# A nanobody against a Ferrimonas Hpt domain

The target is an Hpt domain-containing protein from Ferrimonas.

Target sequence: MAVILNETCIDNLAADAGEDLLGELITVFIDEMEHRQEQVREANVMGQYQELAHSIKGSALTFGADALAEIAKEIEHRSKDQDQEVTAKLPELELCLKQTREQYQNYLNKLP

Starting nanobody: QVQLVESGGGLVQAGGSLRLSCAASGIISGIVIMGWYRQAPGKERELVAGISLVSGRLYYADSVKGRFTISRDNAKNTVYLQMNSLKPEDTAVYYCAAIDRPSAYPAYWGQGTQVTVSS

In silico complex, binder last:
């Protein structure tokens, strides 16, 4: 089962950008995922699901949100294929978005 | 694409000051952080100072706090690094960098400007 927060990926981000910027980067990610969750609630056509899932997947992979990236990948794939069963997966995406934001907020709160 | 152009480096005596400038151009709407990194001979590149274009927060390495100030001119899309009380250990190539929203790492780099601080 994919992890919600991959700490190795977070460590690599900190090394690349600088330790002092990590908190701001995580804040930007949390805010983006909150905005994406609102967009998912409003979406009602396959093109919207595909576009949102693609964006969520990209950001999730970058920040190490591996569980979120897996669900987003599945939704992107099904949306490309016009698979109407994708709408049954949207509640799982919304739950994972919430869990991911909580885990990243907890991580942010523990930073020095 | 984003292009970053640095200026302002040079040779200065210890205790002196320099001001670095970094002008950004191109498709800059997705940039979230701009910062200055430096690399001294034989050392790894390190963040010196950063500014969030989202929150306005300023970030400084411990070694430069109280001596360096990062600032921005929104009208010119330019970020500055005012370096005061310079020390020989500040000698390095200074790079401007920008972090865009999807990558979360410094995706765009200037070519660098040499700062040399003599005793």
């Amino acid at each position: 089962m994919a992890v919600i927060l991959n700490e190795t990926c977070i460590d690599n981000l900190a090394a690349d950008a600088g330790e002092d910027l990590l908190g701001e980067l995580i804040t930007v990610f949390i805010d983006e995922m909150e905005h994406r969750q609102e967009q998912v609630r409003e979406a009602n056509v396959m093109g919207q699901y595909q576009e949102l899932a693609h964006s969520i997947k990209g950001s999730a992979l970058t920040f190490g949100a591996d569980a979120l990236a897996e669900i987003a990948k599945e939704i992107e794939h099904r949306s490309k294929d016009q698979d109407q069963e994708v709408t049954a997966k949207l509640p799982e995406l919304e739950l994972c978005l919430k869990q991911t934001r909580e885990q990243y907020q907890n991580y942010l709160n523990k930073l020095p | 694409q984003v292009q970053l152009v640095e200026s302002g480096g040079g040779l200065v005596q210890a205790g002196g000051s320099l001001r670095l400038s970094c002008a950004a151009s191109g498709i800059i709407s997705g940039i979230v952080i701009m910062g200055w990194y430096r690399q001294a001979p034989g050392k790894e590149r390190e963040l010196v100072a950063g500014i969030s274009l989202v929150s306005g927060r300023l970030y400084y390495a411990d070694s430069v706090k109280g001596r360096f100030t990062i600032s921005r001119d929104n009208a010119k899309n330019t970020v500055y690094l005012q370096m005061n009380s310079l020390k020989p250990e500040d000698t390095a190539v200074y790079y401007c960098a920008a972090i865009d929203r999807p990558s979360a790492y410094p995706a765009y780099w200037g070519q660098g400007t040499q700062v040399t601080v003599s005793s």

The starting design sits on a helical face of the target, with both chains numbered sequentially here. The binder's Ser52, Ser55 and Tyr59, all in CDR2, hydrogen-bond to target Glu24. Ile33 in CDR1 rests on target Leu21, Glu24 and Leu25, while Ile99, Ala104 and Pro106 in CDR3 meet target Leu25, Phe63 and Ala17, respectively. From the framework, Tyr37 bonds to the backbone of target Ala17, and Leu47 lies against target Gly18 and Leu21.

Nothing here is measured: every structure and every effect on binding is a model's prediction. Each mutant changes the nanobody and is compared with the running best, initially the starting design.

## 1. Positions 99 and 101

Q: Do isoleucine 99 to tryptophan and arginine 101 to phenylalanine make this a better binder?

A: No, a much worse one is predicted. Ile99 sits against target Leu25, and Arg101 grazes target Val28 and Glu32. The mutant has no reliable pose. Two bulky rings may crowd the helix, though neither can be blamed individually.

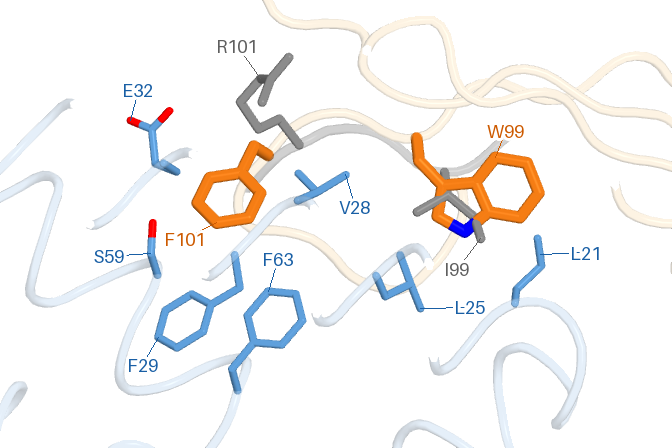
Isoleucine 99 to tryptophan and arginine 101 to phenylalanine near target Leu25, Val28 and Glu32, with old side chains gray, new ones orange and target residues blue. In every panel, a dashed line is a polar contact in that particular model; the text goes by what most predictions agree on, which may be fewer bonds.

## 2. Positions 33 and 59

Q: What is the expected outcome of isoleucine 33 to threonine with tyrosine 59 to phenylalanine?

A: Probably greatly diminished binding. Threonine offers target Leu21 and Leu25 less hydrophobic surface, and phenylalanine lacks the hydroxyl that bonds to target Glu24. Either could explain why no convincing placement emerges.

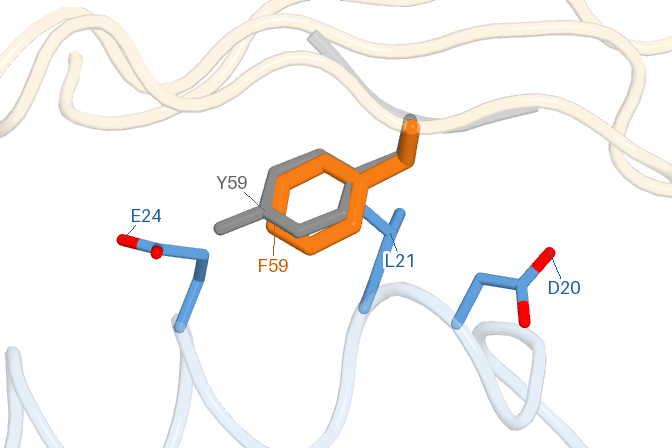
Tyrosine 59 to phenylalanine beside target Asp20, Leu21 and Glu24.

## 3. Positions 55 and 57

Q: Is serine 55 to lysine with arginine 57 to leucine a gain-of-affinity pair?

A: No, predicted affinity falls sharply. Ser55 hydrogen-bonds to target Glu24, which Arg57 only brushes. Lysine's charge suits glutamate, but its length may not suit a serine's place. The mutant's pose is uncertain.

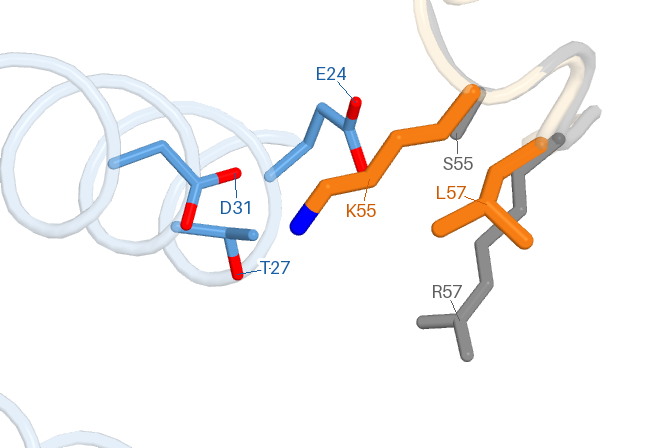
Serine 55 to lysine and arginine 57 to leucine near target Glu24, Thr27 and Asp31, overlaid on the earlier pose.

## 4. Positions 33 and 102

Q: What is the expected affinity change for isoleucine 33 to aspartate with proline 102 to serine?

A: A large decrease, with no dependable pose. Pro102 scarcely reaches target Thr62, so suspicion falls on Asp33, which would put a negative charge between the target's leucines and its acidic Glu24.

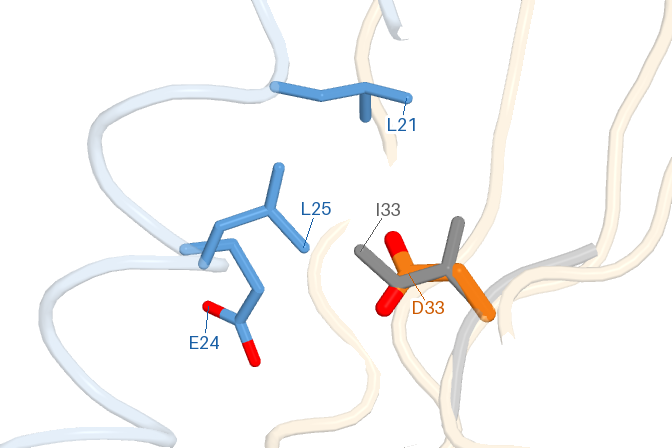
Isoleucine 33 to aspartate by target Leu21, Glu24 and Leu25, overlaid on the earlier pose.

## 5. Positions 99 and 101

Q: Quick sanity check on isoleucine 99 to valine with arginine 101 to lysine: gain, loss, or wash?

A: A large predicted loss. Both changes are conservative, yet the model cannot place the mutant with confidence. Valine may fall short of target Leu25, but the old contacts hardly explain so large an effect.

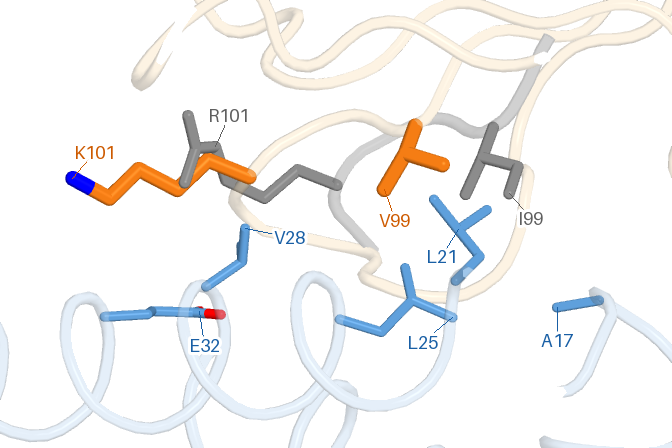
Isoleucine 99 to valine and arginine 101 to lysine near target Leu25, Val28 and Glu32.

## 6. Positions 52 and 101

Q: Do serine 52 to valine and arginine 101 to glycine improve the binder?

A: No, it is predicted to be far worse, without a trustworthy pose. Valine cannot supply Ser52's side-chain hydrogen bond to target Glu24. Glycine gives up a light touch on target Val28 and Glu32 and may loosen CDR3.

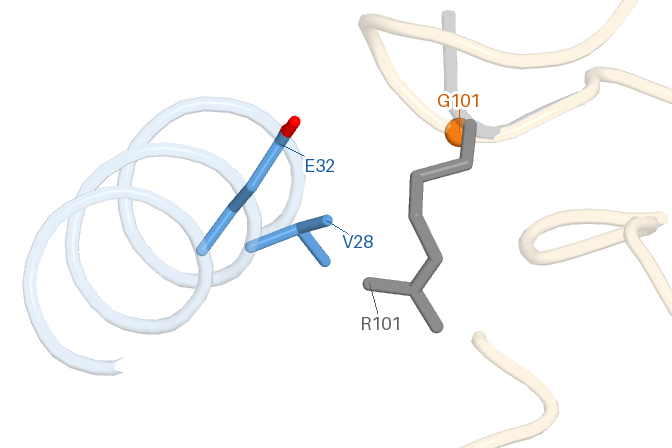
Arginine 101 to glycine near target Val28 and Glu32, overlaid on the earlier pose.

## 7. Positions 33 and 55

Q: What is the expected outcome of isoleucine 33 to glutamine with serine 55 to glycine?

A: Probably much weaker binding. Glutamine brings a polar amide to target Leu21 and Leu25, while glycine removes a hydroxyl that bonds to target Glu24. Both plausibly contribute, and no clear pose remains.

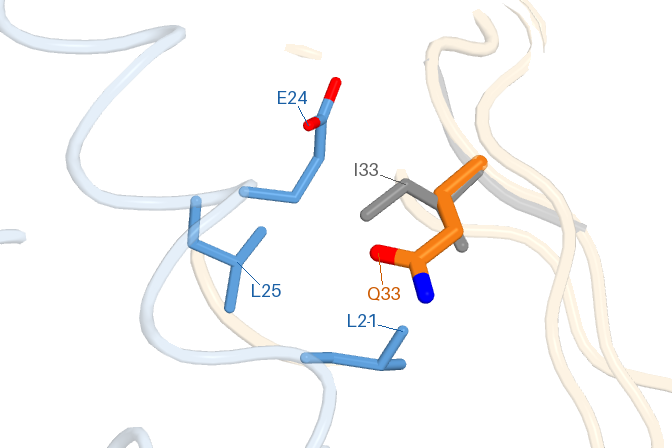
Isoleucine 33 to glutamine by target Leu21, Glu24 and Leu25, overlaid on the earlier pose.

## 8. Positions 52 and 104

Q: Does serine 52 to tyrosine with alanine 104 to glycine raise affinity?

A: No, computed affinity drops steeply, and the pose is unresolved. Tyrosine keeps a hydroxyl but probably holds it too far out for target Glu24. Glycine loses the methyl group that meets target Phe63.

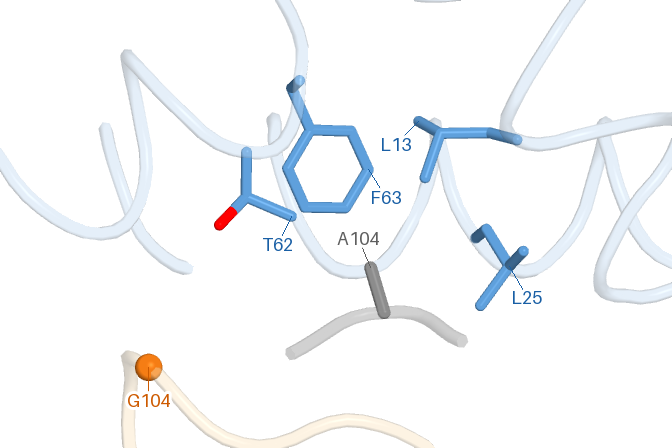
Alanine 104 to glycine near target Thr62 and Phe63, overlaid on the earlier pose.

## 9. Positions 59 and 106

Q: What is the expected affinity change for tyrosine 59 to histidine with proline 106 to lysine?

A: A large increase, and both changes enter the running best. The pose shifts: His59 hydrogen-bonds to target Asp20 instead of Glu24 and lies against target Gly18, Asp20 and Leu21. Lys106 gives up proline's contact with target Ala17 and finds no lasting partner.

Elsewhere, binder Arg57 gains a bond to the backbone of target Asp20 and contact with Leu21. Binder Tyr37 moves its bond from the backbone of target Ala17 to that of Asp16, and binder Ile33 leaves target Glu24. Lysine might help by freeing the loop or complementing an acidic surface, but neither change is tested alone.

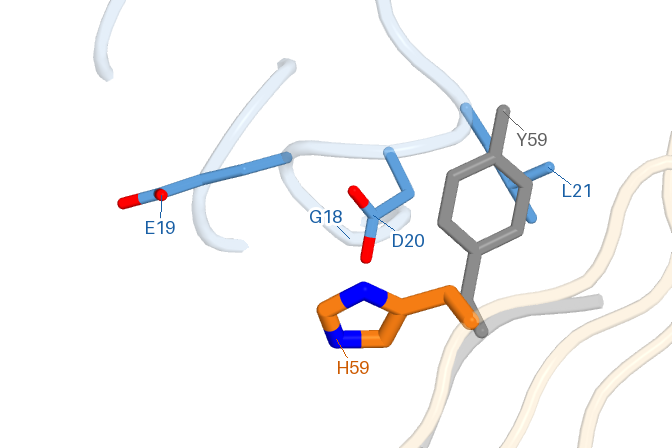
Tyrosine 59 to histidine by target Gly18, Asp20 and Leu21, with the old binder overlaid on the new pose.

## 10. Positions 57 and 59

Q: Arginine 57 to lysine with histidine 59 to tyrosine: gain, loss, or wash?

A: A predicted gain, and the new running best. Tyr59 recovers its hydrogen bond to target Glu24, while Lys57 merely skims that residue and loses arginine's hold on target Asp20 and Leu21. Binder Tyr37 returns to target Ala17 and Ile33 to target Glu24, though binder Tyr105 loses contact with target Ser59.

His59 is therefore not needed for the advantage over the start. Only Lys57 and Lys106 now differ from it, and their contacts do not explain the gain.

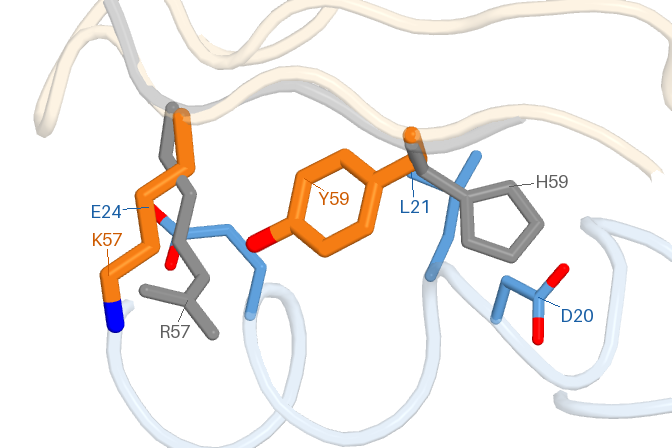
Arginine 57 to lysine and histidine 59 to tyrosine by target Asp20, Leu21 and Glu24, with the old binder overlaid on the new pose.

## 11. Positions 32 and 105

Q: Do valine 32 to alanine and tyrosine 105 to arginine make a better binder?

A: No, a far worse one is expected, with no credible pose. In the running best, Val32 touches target Val28, and Tyr105 lies against target Val28 and Phe63 while hydrogen-bonding to Glu32. Arginine could pair with that glutamate but probably replaces the ring poorly, and alanine has less reach than valine.

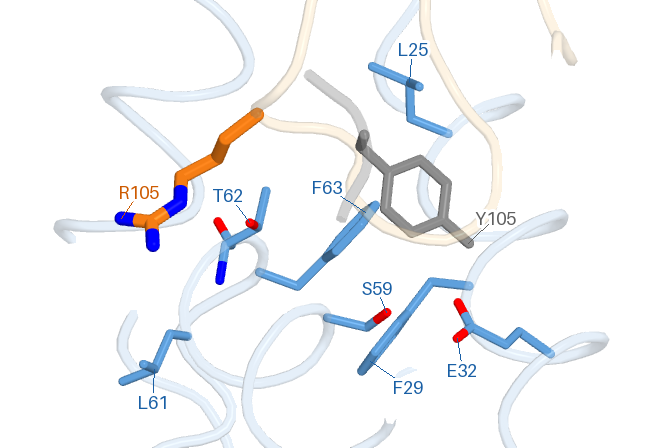
Tyrosine 105 to arginine near target Phe29, Glu32 and Phe63, overlaid on the earlier pose.

## 12. Positions 33 and 59

Q: What is the expected outcome of isoleucine 33 to leucine with tyrosine 59 to arginine?

A: Probably greatly diminished binding. The nanobody shifts, and Leu33 meets target Val28 instead of Leu21, Glu24 and Leu25. Arg59 forms a salt bridge with target Glu24 and a hydrogen bond to Thr27, and binder Arg45 pairs with target Asp20. These new charge pairs apparently cannot make up for the displaced packing and binder Tyr37's lost bond to target Ala17.

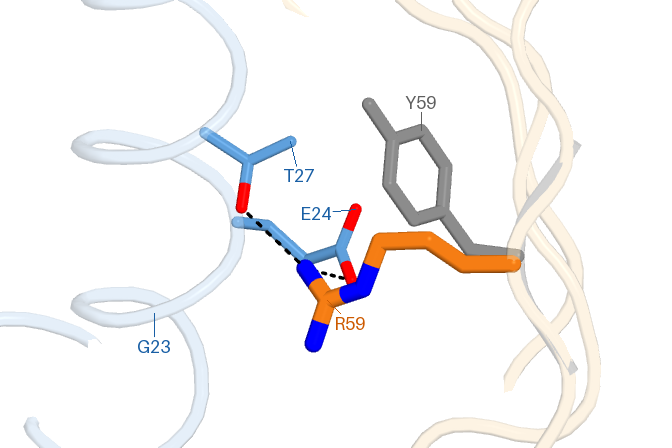
Tyrosine 59 to arginine by target Gly23, Glu24 and Thr27, with the old binder overlaid on the new pose.

## 13. Positions 59 and 105

Q: Is tyrosine 59 to glutamate with tyrosine 105 to threonine a gain-of-affinity pair?

A: No, modelled affinity is much lower, and the placement is doubtful. Glu59 would face the like charges of target Asp20 and Glu24. Threonine is probably too short to span target Val28, Glu32 and Phe63.

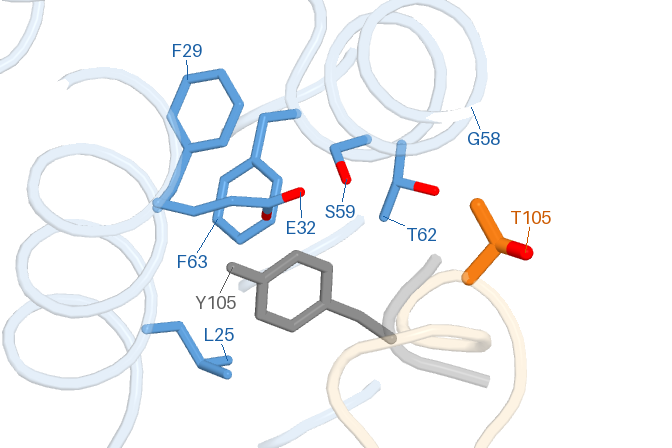
Tyrosine 105 to threonine near target Phe29, Glu32 and Phe63, overlaid on the earlier pose.

## 14. Positions 33 and 104

Q: What is the expected affinity change for isoleucine 33 to leucine with alanine 104 to threonine?

A: A large decrease, with no firm pose. Ala104 now nestles against target Gly58, its backbone bonded to target Thr62, so threonine may be too bulky. Leucine appears in a second losing mutant, suggesting that shape matters at 33 as well as hydrophobicity.

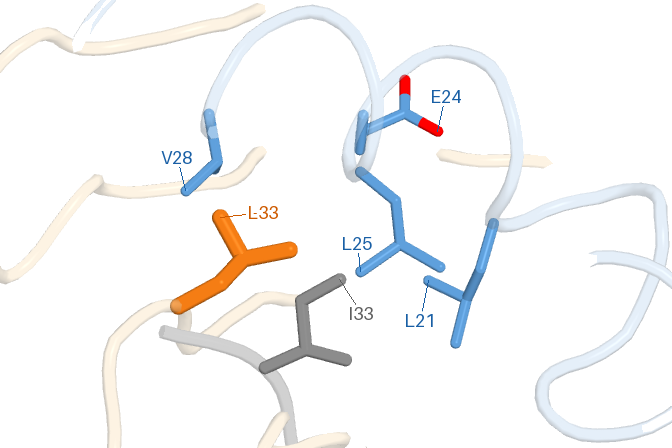
Isoleucine 33 to leucine among target Leu21, Glu24, Leu25 and Val28.

## 15. Positions 55 and 105

Q: Serine 55 to isoleucine with tyrosine 105 to serine: gain, loss, or wash?

A: A heavy predicted loss, and the mutant cannot be reliably positioned. Isoleucine has no hydroxyl for target Glu24. Ser105 has one, but probably neither reaches target Glu32 nor covers Val28 and Phe63.

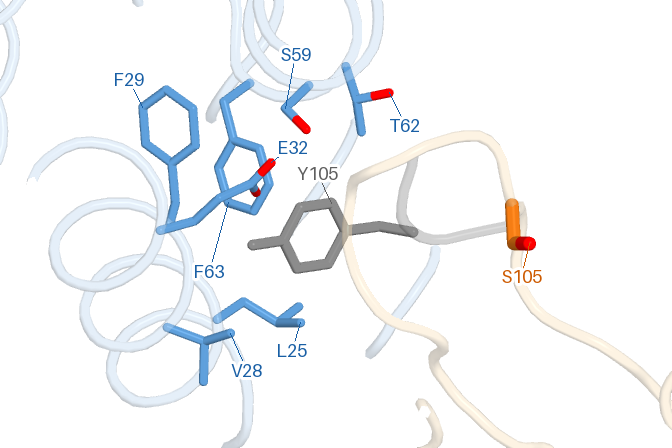
Tyrosine 105 to serine near target Val28, Glu32 and Phe63, overlaid on the earlier pose.

## 16. Positions 102 and 107

Q: Do proline 102 to aspartate and alanine 107 to isoleucine make a better binder?

A: Yes, they are predicted to, and both join the running best. Neither original residue has a lasting target contact, nor does Asp102, but the larger Ile107 reaches target Asp16 and Ala17. Binder Tyr105 regains target Ser59, while Tyr59 stops packing against target Glu24 but keeps the hydrogen bond. Ile107's added surface is a plausible cause, though it is not tested alone.

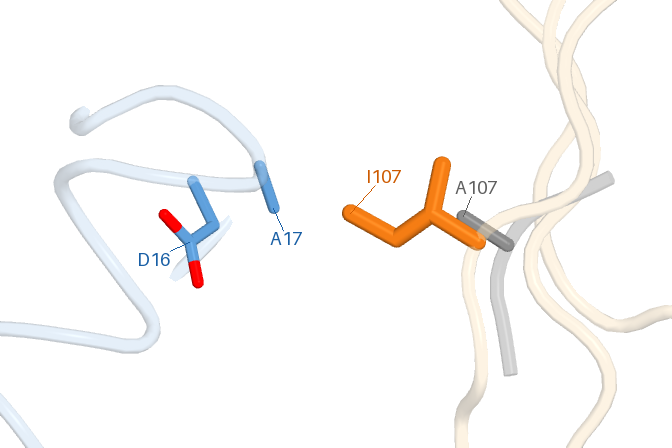
Alanine 107 to isoleucine beside target Asp16 and Ala17.

## What the target wants

The best design overall is mutant 16, carrying arginine 57 to lysine, proline 102 to aspartate, proline 106 to lysine and alanine 107 to isoleucine. It is predicted to bind far better than the start, with a confidently modelled interface.

Final nanobody: QVQLVESGGGLVQAGGSLRLSCAASGIISGIVIMGWYRQAPGKERELVAGISLVSGKLYYADSVKGRFTISRDNAKNTVYLQMNSLKPEDTAVYYCAAIDRDSAYKIYWGQGTQVTVSS

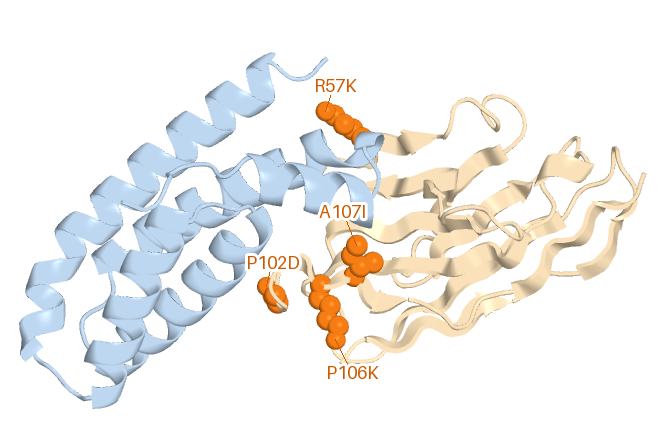
The final complex, with the target pale blue, the binder pale orange and side chains that differ from the start as orange spheres.

Because changes always come in pairs, preferences at single positions are inferences. The predictions favor hydrophobic cover along the target helix: binder Ile33, Leu47 and Ile99 over target Leu21 and Leu25, and binder Val32 and Val54 on target Val28. Target Glu24 appears to suit neutral hydroxyls from binder Ser52, Ser55 and Tyr59, although histidine at 59 is accommodated in a shifted pose.

In CDR3, the predictions favor a small Ala104 by target Gly58 and Thr62, an aromatic hydrogen-bonding Tyr105 between target Phe63 and Glu32, and Arg101 beside that glutamate. Binder Tyr37 and Ile107 hold the edge around target Ala17. Lys57, Asp102 and Lys106 accompany gains without forming steady contacts.

The predictions argue against replacing isoleucine at 33 or 99, even with close relatives, putting acids opposite target Asp20 or Glu24, removing the CDR2 serines or Tyr105's ring, and trading established packing for salt bridges.